# Fitting a nanobody to a bacterial HIT domain-containing protein

The site considered here, on a bacterial HIT domain-containing protein, posed a problem of mixed chemistry. Helices, strands and loops brought apolar, polar and charged groups close together, and any partner displacing water from this surface would have to compensate for the hydrogen bonds lost.

Target sequence: MDESQRLAGFRAKFRVDELLVAKTPAWSWSVRPAQATLGCGVLSLNRHAAQFSEVTAAEMADLSGLLGKLERAVQSAFGYDRINYLMLMMVDHQVHFHVIPRYAASRQFAGLEWVDPGWPAFPALTEQQHDRRTDVLALIHQELQAACTD

Starting nanobody sequence: QVQLVESGGGSVQAGGSLRLSCAASGSTYSRRRMGWFRQAPGKEREGVAALDSQYGYIYYADSVKGRFTVSLDNAKNTVYLQMNSLKPEDTALYYCAARVVFITREQRLGPARYWGQGTQVTVSA

Predicted complex (target, then binder):
Amino acid sequence: MDESQRLAGFRAKFRVDELLVAKTPAWSWSVRPAQATLGCGVLSLNRHAAQFSEVTAAEMADLSGLLGKLERAVQSAFGYDRINYLMLMMVDHQVHFHVIPRYAASRQFAGLEWVDPGWPAFPALTEQQHDRRTDVLALIHQELQAACTD
Amino acid sequence: QVQLVESGGGSVQAGGSLRLSCAASGSTYSRRRMGWFRQAPGKEREGVAALDSQYGYIYYADSVKGRFTVSLDNAKNTVYLQMNSLKPEDTALYYCAARVVFITREQRLGPARYWGQGTQVTVSA
């Protein structure tokens, strides 16, 4: 399987284009399909790379600008207490971070209560809150897109 | 962008009433989850009342429950705060806000995306 096929498979699995919030030449920030906490996202490199050490200095500088935008938007939308960035790549061998907003107290959003079950310990990354509400990803996506326009 | 314009502030004696209004512009989505905050001199800004009209969720701070009522007139794009039985401790600069975050377990409001300039409410003994 070539690098183009691996990148395409990753982007399809995480629905990167469908759930895109913001993009730079090197990185995409998209809503994470499984919402372990409210506002979970994925930051992924736009070209194929299987190891973090393959990311160039220019690509890391490009990420810096996107992080500022991401943090302001998620803060405006959901008011997180801390934000975690995890690069694990145990299954999906494409450079990406799981972006996990952390909450000391629950939030009400979209008529639902959102908790951080791991607070203040490690994030409970395998959780999927409210996965039976089929509209919730679109509502989170819309909220974050709107937060980026200020 | 959303613009929020407060009105209705002023001076009243304790026991009196005031009704604050906040005219909102911008998209319906941007004007969701509207409410009121206040800041007294030397104190942190605190959430007073807010509503998520789409889901019927309403918040009131314990200090104002039973005395204040928040409401929305969709036709006029205006949120109101009816303040009855006013006390000197209600004296503050009152801000209208939109896209308010609700923090349910602590029974408080978090940040908001859009803010008005504020209207002063002064309650004399």
């Amino acid at each position: 399987m070539d690098e183009s096929q691996r990148l395409a498979g990753f982007r399809a699995k995480f629905r990167v284009d469908e759930l895109l919030v913001a993009k730079t030449p090197a990185w995409s920030w998209s809503v994470r399909p499984a919402q372990a906490t409210l506002g979970c996202g994925v930051l992924s490199l736009n070209r194929h790379a299987a190891q973090f050490s393959e990311v160039t200095a220019a690509e890391m500088a490009d990420l810096s600008g996107l992080l500022g935008k991401l943090e302001r938007a998620v803060q405006s939308a959901f008011g997180y207490d801390r934000i975690n960035y995890l690069m694990l790549m145990m299954v999906d061998h494409q450079v990406h971070f799981h972006v996990i907003p952390r909450y000391a107290a629950s939030r009400q959003f979209a008529g639902l209560e959102w908790v951080d079950p791991g607070w203040p310990a490690f994030p409970a990354l395998t959780e999927q809150q409210h996965d039976r509400r089929t509209d919730v990803l679109a509502l989170i996506h819309q909220e974050l897109q709107a937060a980026c326009t200020d | 962008q959303v613009q929020l314009v407060e009105s209705g502030g002023g001076s009243v004696q304790a026991g009196g009433s005031l009704r604050l209004s906040c005219a909102a512009s911008g998209s319906t989505y941007s004007r969701r989850r509207m409410g009121w905050f206040r800041q007294a001199p030397g104190k942190e800004r605190e959430g007073v009342a807010a509503l998520d009209s789409q889901y019927g969720y309403i918040y009131y701070a314990d200090s104002v429950k039973g005395r204040f009522t928040v409401s929305l007139d969709n036709a006029k794009n205006t949120v109101y705060l009816q303040m009855n039985s006013l006390k000197p401790e209600d004296t503050a600069l009152y801000y209208c806000a939109a896209r308010v975050v609700f923090i349910t377990r602590e029974q408080r409001l978090g940040p908001a995306r859009y803010w008005g300039q504020g209207t002063q409410v002064t309650v004399s003994a």

All structures and changes in binding came from computation, not measurement. Each step edited the best design so far. Residues are numbered sequentially along each chain, not by an antibody scheme.

## Step 1: Tyr29→Gly and Phe102→Leu

Two aromatic residues in the nanobody's binding loops were replaced, Tyr29 in CDR1 and Phe102 in CDR3. Neither had assignable contacts, because the starting design could not be placed reliably on the target. The pair of edits was predicted to destabilize the complex and was dropped. The variant also lacked a dependable pose, leaving the loss unexplained.

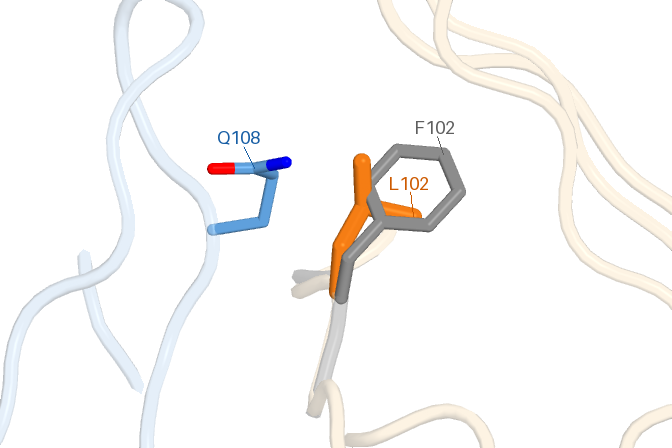
Phe102→Leu is shown with target Gln108, with the old side chain gray, the new one orange and the target blue. Dashes in these pictures mark polar contacts in a single prediction; the discussion ignores those that don't recur across predictions.

## Step 2: Tyr57→Phe and Phe102→Ser

Binder Tyr57 in CDR2 lost its hydroxyl, and Phe102 became a small, polar serine. Their original partners were unknown. The model expected binding to fall, so the starting design stayed. No trustworthy arrangement emerged to show which edit was responsible.

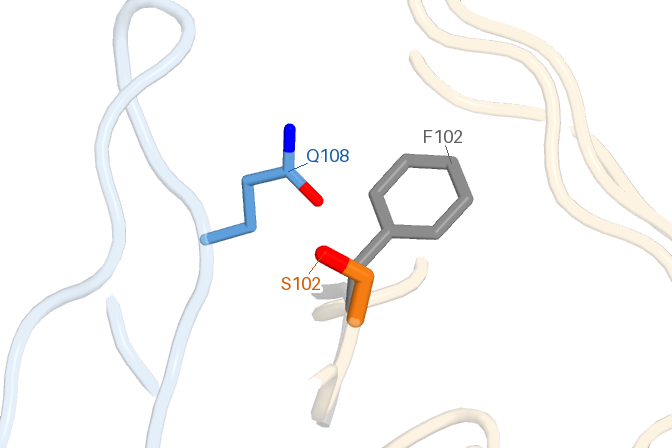
Phe102→Ser is shown with target Gln108.

## Step 3: Thr104→Arg

Binder Thr104 in CDR3, likewise without defined contacts, became a long, positively charged arginine. Against the starting design, the variant was predicted to be the weaker binder and was set aside. Its placement remained uncertain, offering no structural reason.

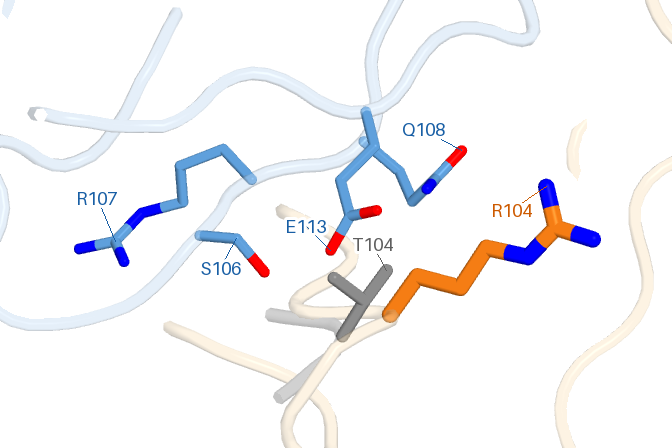
Thr104→Arg is shown with target Ser106, Arg107, Gln108 and Glu113.

## Step 4: Tyr29→Leu and Pro111→Asn

Binder Tyr29 became leucine, and Pro111 in CDR3 became asparagine. Neither had an established partner. Together the edits stabilized the modelled complex, and both were carried forward.

The nanobody now had a credible pose, in which Leu29 lay against Gln142 in a target helix and Asn111 made no persistent contact. Leucine may have fitted the helix better, or removing proline may have freed CDR3 to adopt a useful shape.

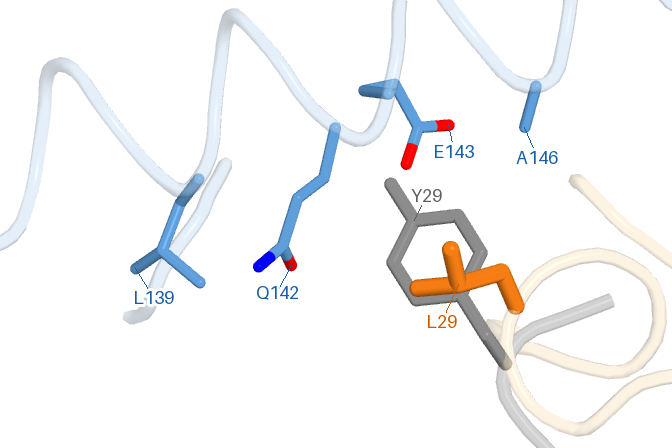
Tyr29→Leu is shown with target Leu139, Gln142, Glu143 and Ala146.

## Step 5: Arg33→Asp and Glu106→Asp

Aspartate replaced both binder Arg33 in CDR1, which had formed a salt bridge with target Glu143, and binder Glu106 in CDR3, which had rested on target Ala105. Binding was expected to fall sharply, and the edits were discarded.

The variant no longer had a reliable pose. An acid facing Glu143 plausibly turned attraction into repulsion, although shortening binder residue 106 may also have contributed.

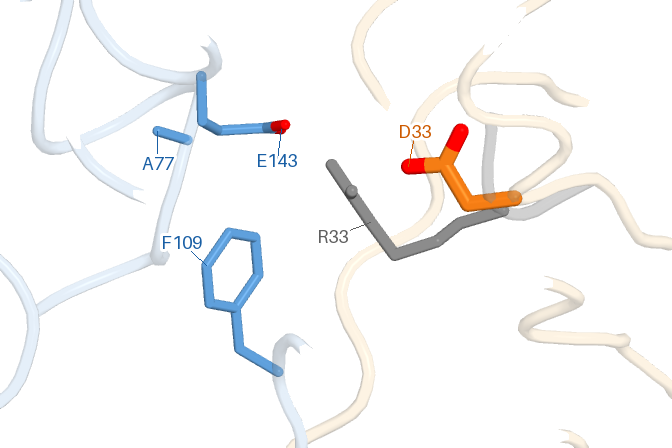
Arg33→Asp, laid onto the earlier design's pose, is shown with target Ala77, Phe109 and Glu143.

## Step 6: Phe102→Tyr

This edit added a hydroxyl to binder Phe102, whose backbone had been hydrogen-bonded to that of Gln108 in a target strand. Compared with the best design so far, the variant was predicted to be much the weaker binder and was not kept.

Its position on the target became uncertain. Tyrosine could in principle have made the same backbone bond, so the contacts did not explain the loss.

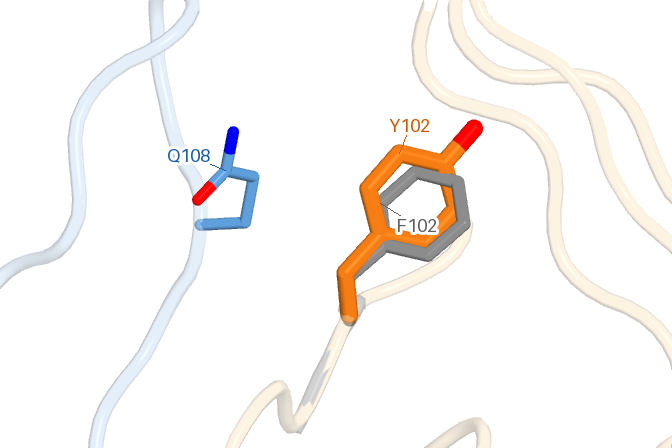
Phe102→Tyr is shown with target Gln108.

## Step 7: Asp52→Ser and Ile103→Leu

Binder Asp52 in CDR2, which had only grazed target Gln108, became serine. Binder Ile103 in CDR3, which had leaned on target Arg107, became leucine. The pair greatly destabilized the computed complex and was dropped.

No convincing pose remained. Moving the side-chain branch at 103 may have disturbed the fit along the target strand, or Asp52 may have supported the nanobody's own loops.

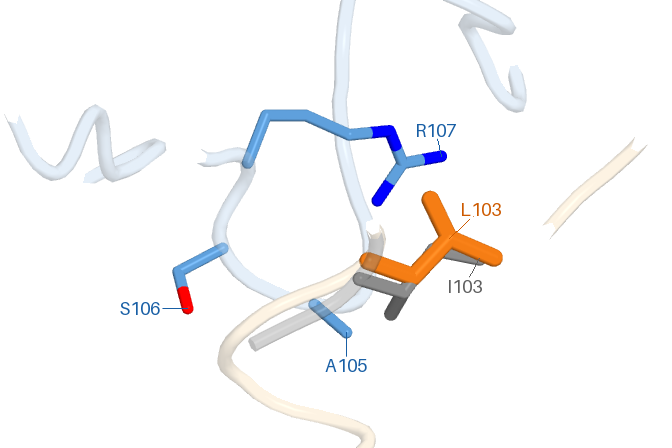
Ile103→Leu, laid onto the earlier design's pose, is shown with target Ala105, Ser106 and Arg107.

## Step 8: Val101→Ile

Binder Val101 in CDR3, which had touched target Phe78, grew by one carbon. The model expected binding to rise, and isoleucine was retained.

Ile101 reached both Ala77 and Phe78 at the end of a target helix, and binder Arg99 gained a hydrogen bond to the backbone of target Glu143. The longer side chain probably covered more apolar surface while preserving valine's branching next to the backbone.

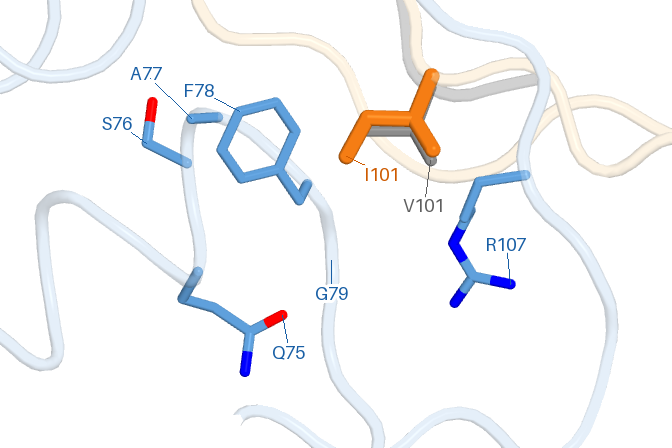
Val101→Ile is shown with target Ala77, Phe78 and their neighbours.

## Step 9: Ile101→Gln and Thr104→Asp

Binder Ile101, seated on target Ala77 and Phe78, became glutamine, while Thr104 became aspartate. The threonine had touched target Gln108 and hydrogen-bonded with target Ser106, partly backbone to backbone. The variant was predicted to be a far weaker binder and was rejected.

It could not be placed with confidence. An amide may have suited the apolar patch poorly, and aspartate may have been repelled by nearby target Glu113, but the effects were not separable.

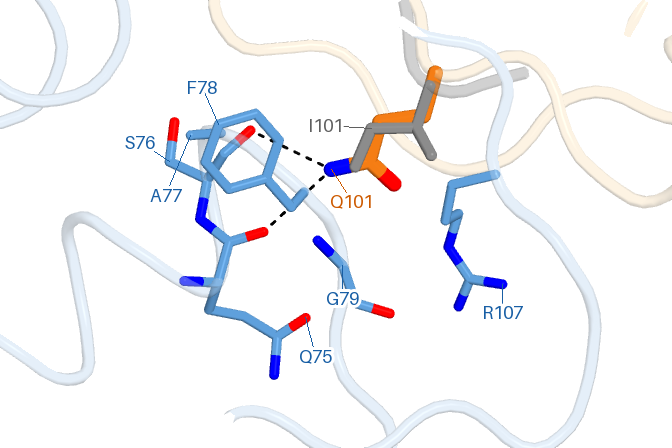
Ile101→Gln is shown with target Ala77, Phe78 and their neighbours.

## Step 10: Tyr55→Phe

Binder Tyr55 in CDR2, which had lain over target loop residues Ala110 and Gly111, lost its hydroxyl. The edit was predicted to stabilize the complex and was carried forward.

Phe55 kept those contacts and also met target Leu139. The hydroxyl had shown no hydrogen bond to the target, so a plain ring was probably easier to bury in these apolar surroundings.

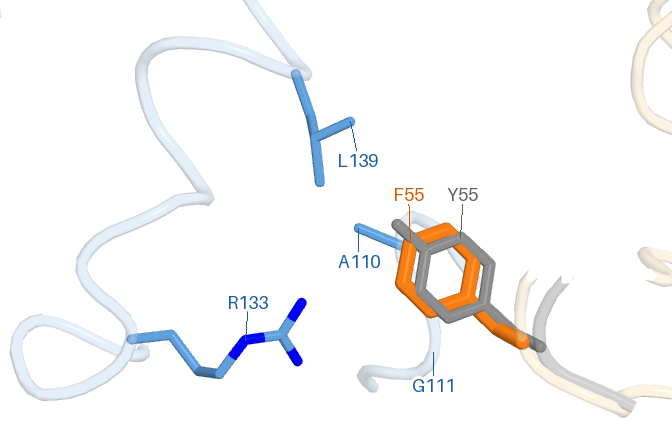
Tyr55→Phe is shown with target Ala110, Gly111, Arg133 and Leu139.

## Step 11: Ile101→Thr

Threonine replaced binder Ile101, the partner of target Ala77 and Phe78. Predicted binding fell steeply, and isoleucine stayed.

The pose was again undefined. Threonine has nearly the shape of the earlier valine, which had supported a pose, but carries a hydroxyl in place of a methyl. Polarity was therefore a likelier cause than size alone.

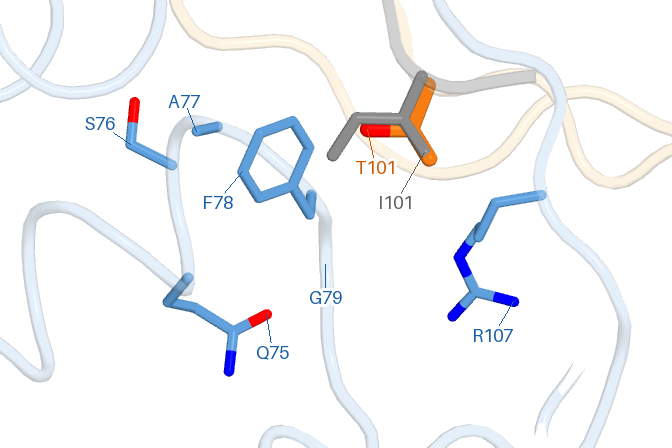
Ile101→Thr is shown with target Ala77, Phe78 and their neighbours.

## Step 12: Thr104→Ser and Arg105→Gly

Adjacent CDR3 residues were trimmed to serine and glycine. Both had hydrogen-bonded with target Ser106. Binder Thr104 had also touched target Gln108, while binder Arg105 had rested on Ser106 and formed a salt bridge with target Glu113. Against the best design so far, the variant was predicted to be much the stronger binder, and both edits were kept.

Ser104 preserved threonine's hydrogen bonds and added others to target Glu113 and the backbones of target Ser106 and Gln108. Gly105 gave up the salt bridge but bonded backbone to backbone with Ser106. Smaller residues may have let the loop settle closer, though neither edit could be credited alone.

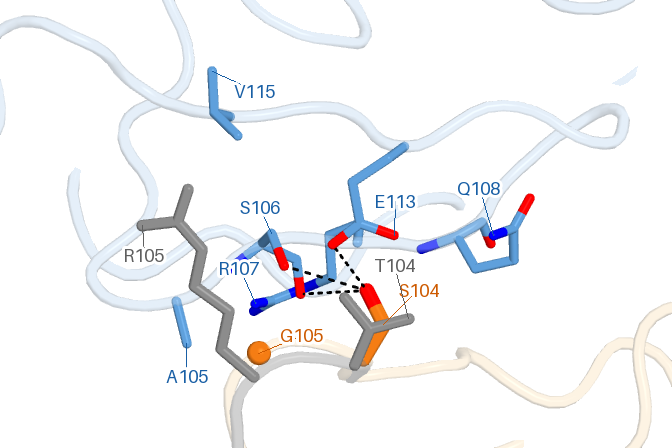
Thr104→Ser and Arg105→Gly are shown with target Ser106, Gln108, Glu113 and their neighbours.

## Step 13: Arg33→Val and Arg99→His

Binder Arg33 became valine, and Arg99 in CDR3 became histidine. Each arginine had formed a salt bridge with target Glu143, and Arg99 had also bonded to its backbone. The edits destabilized the modelled complex and were dropped.

Val33 had no lasting contact, while His99 touched target Ala77 and hydrogen-bonded to Glu143. Binder Phe55 regained its contact with target Leu139, which had lapsed. These gains apparently did not repay the loss of charge pairing.

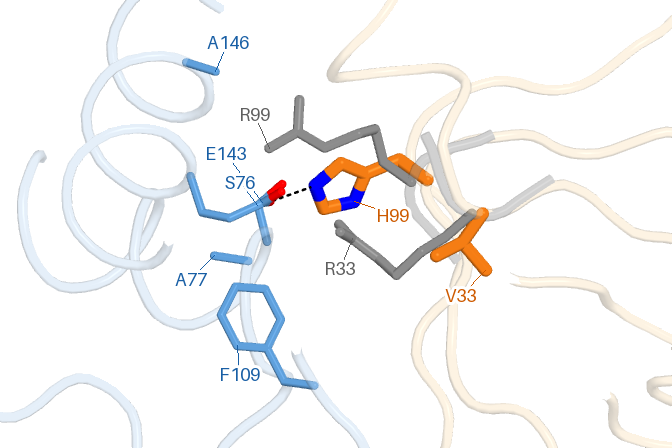
Arg33→Val and Arg99→His are shown with target Ser76, Ala77, Phe109, Glu143 and Ala146.

## Step 14: Tyr57→Ile

Isoleucine replaced binder Tyr57, which had lain against target Gln108. The model expected binding to hold at about the same level, so tyrosine was retained.

Ile57 also touched Gln108, and binder Phe55 again reached target Leu139. The contact at 57 seemed not to require an aromatic ring.

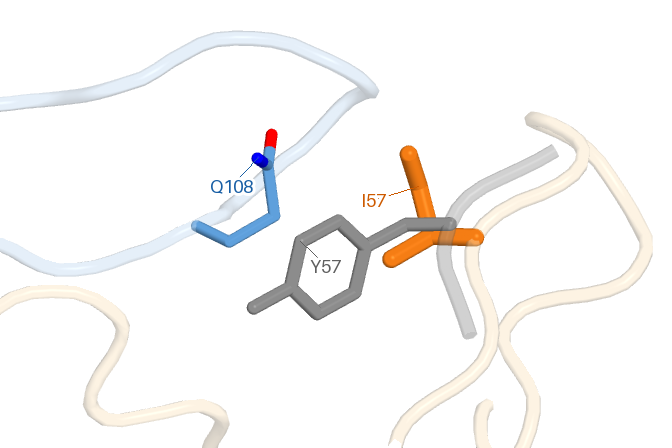
Tyr57→Ile is shown with target Gln108.

## Step 15: Arg113→Phe

Phenylalanine replaced binder Arg113 in CDR3, which had rested against the target's terminal Asp150 and formed a salt bridge with it. The variant was predicted to be the weaker binder and was set aside.

The ring touched target Ser76 and Asp150 but could not pair with the acid's charge, which probably accounted for the loss.

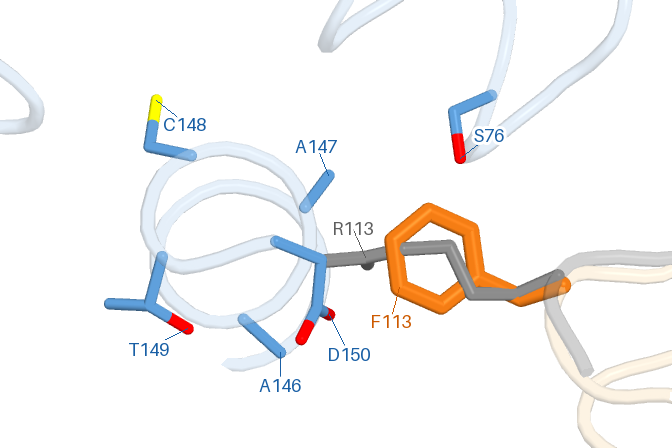
Arg113→Phe is shown with target Ser76, Asp150 and their neighbours.

## Step 16: Ile103→Tyr

Binder Ile103, in contact with target Arg107, became tyrosine. The edit was computed to destabilize the complex and was not adopted.

Tyr103 kept the contact and added a hydrogen bond to Arg107, so the contacts alone did not explain the result. Isoleucine's branching may have favored an extended backbone, which would also fit the leucine variant in step 7.

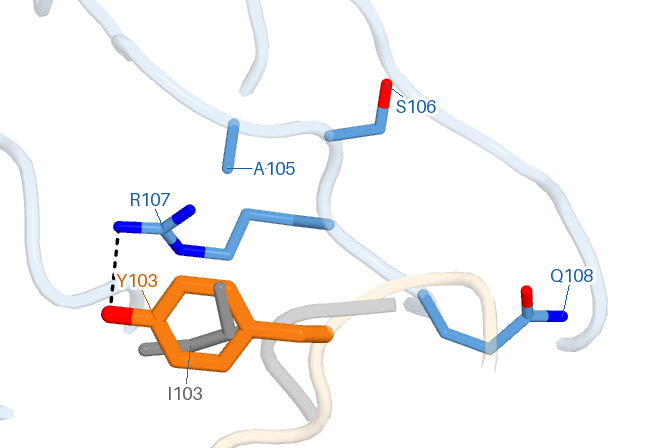
Ile103→Tyr is shown with target Ala105, Ser106, Arg107 and Gln108.

## The resulting design and what the predictions favored

The best design overall came from step 12 and was predicted to bind far better than the start. It carried Tyr29→Leu, Tyr55→Phe, Val101→Ile, Thr104→Ser, Arg105→Gly and Pro111→Asn.

Final nanobody sequence: QVQLVESGGGSVQAGGSLRLSCAASGSTLSRRRMGWFRQAPGKEREGVAALDSQFGYIYYADSVKGRFTVSLDNAKNTVYLQMNSLKPEDTALYYCAARVIFISGEQRLGNARYWGQGTQVTVSA

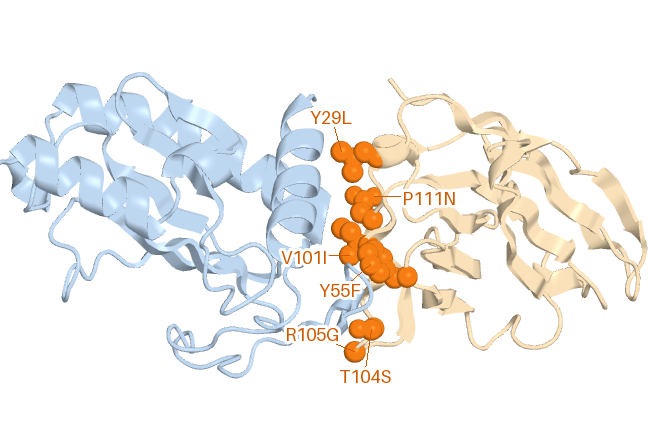
The whole final complex is shown with the target pale blue, the binder pale orange and the side chains that differ from the start as orange spheres.

The predictions favored a CDR3 running along target Ala105 to Gln108, held by backbone hydrogen bonds from binder Phe102, Ser104 and Gly105. This segment did best with phenylalanine at 102, isoleucine at 103 against target Arg107, and the small serine and glycine together.

Around it, they favored apolar binder side chains: Ile101 on target Ala77 and Phe78, Phe55 on target Ala110 and Gly111, and, less certainly, Leu29, which finally rested on target Ala146. Positive charges met the target's acids, with binder Arg33 and Arg99 at Glu143 and binder Arg113 at Asp150. Binder position 57 accepted either tyrosine or isoleucine.

The changes to avoid in the binder, according to the predictions, were a polar side chain at 101, tyrosine at 102 or 103, probably a charge at 104, and removal of the arginines facing target Glu143 and Asp150.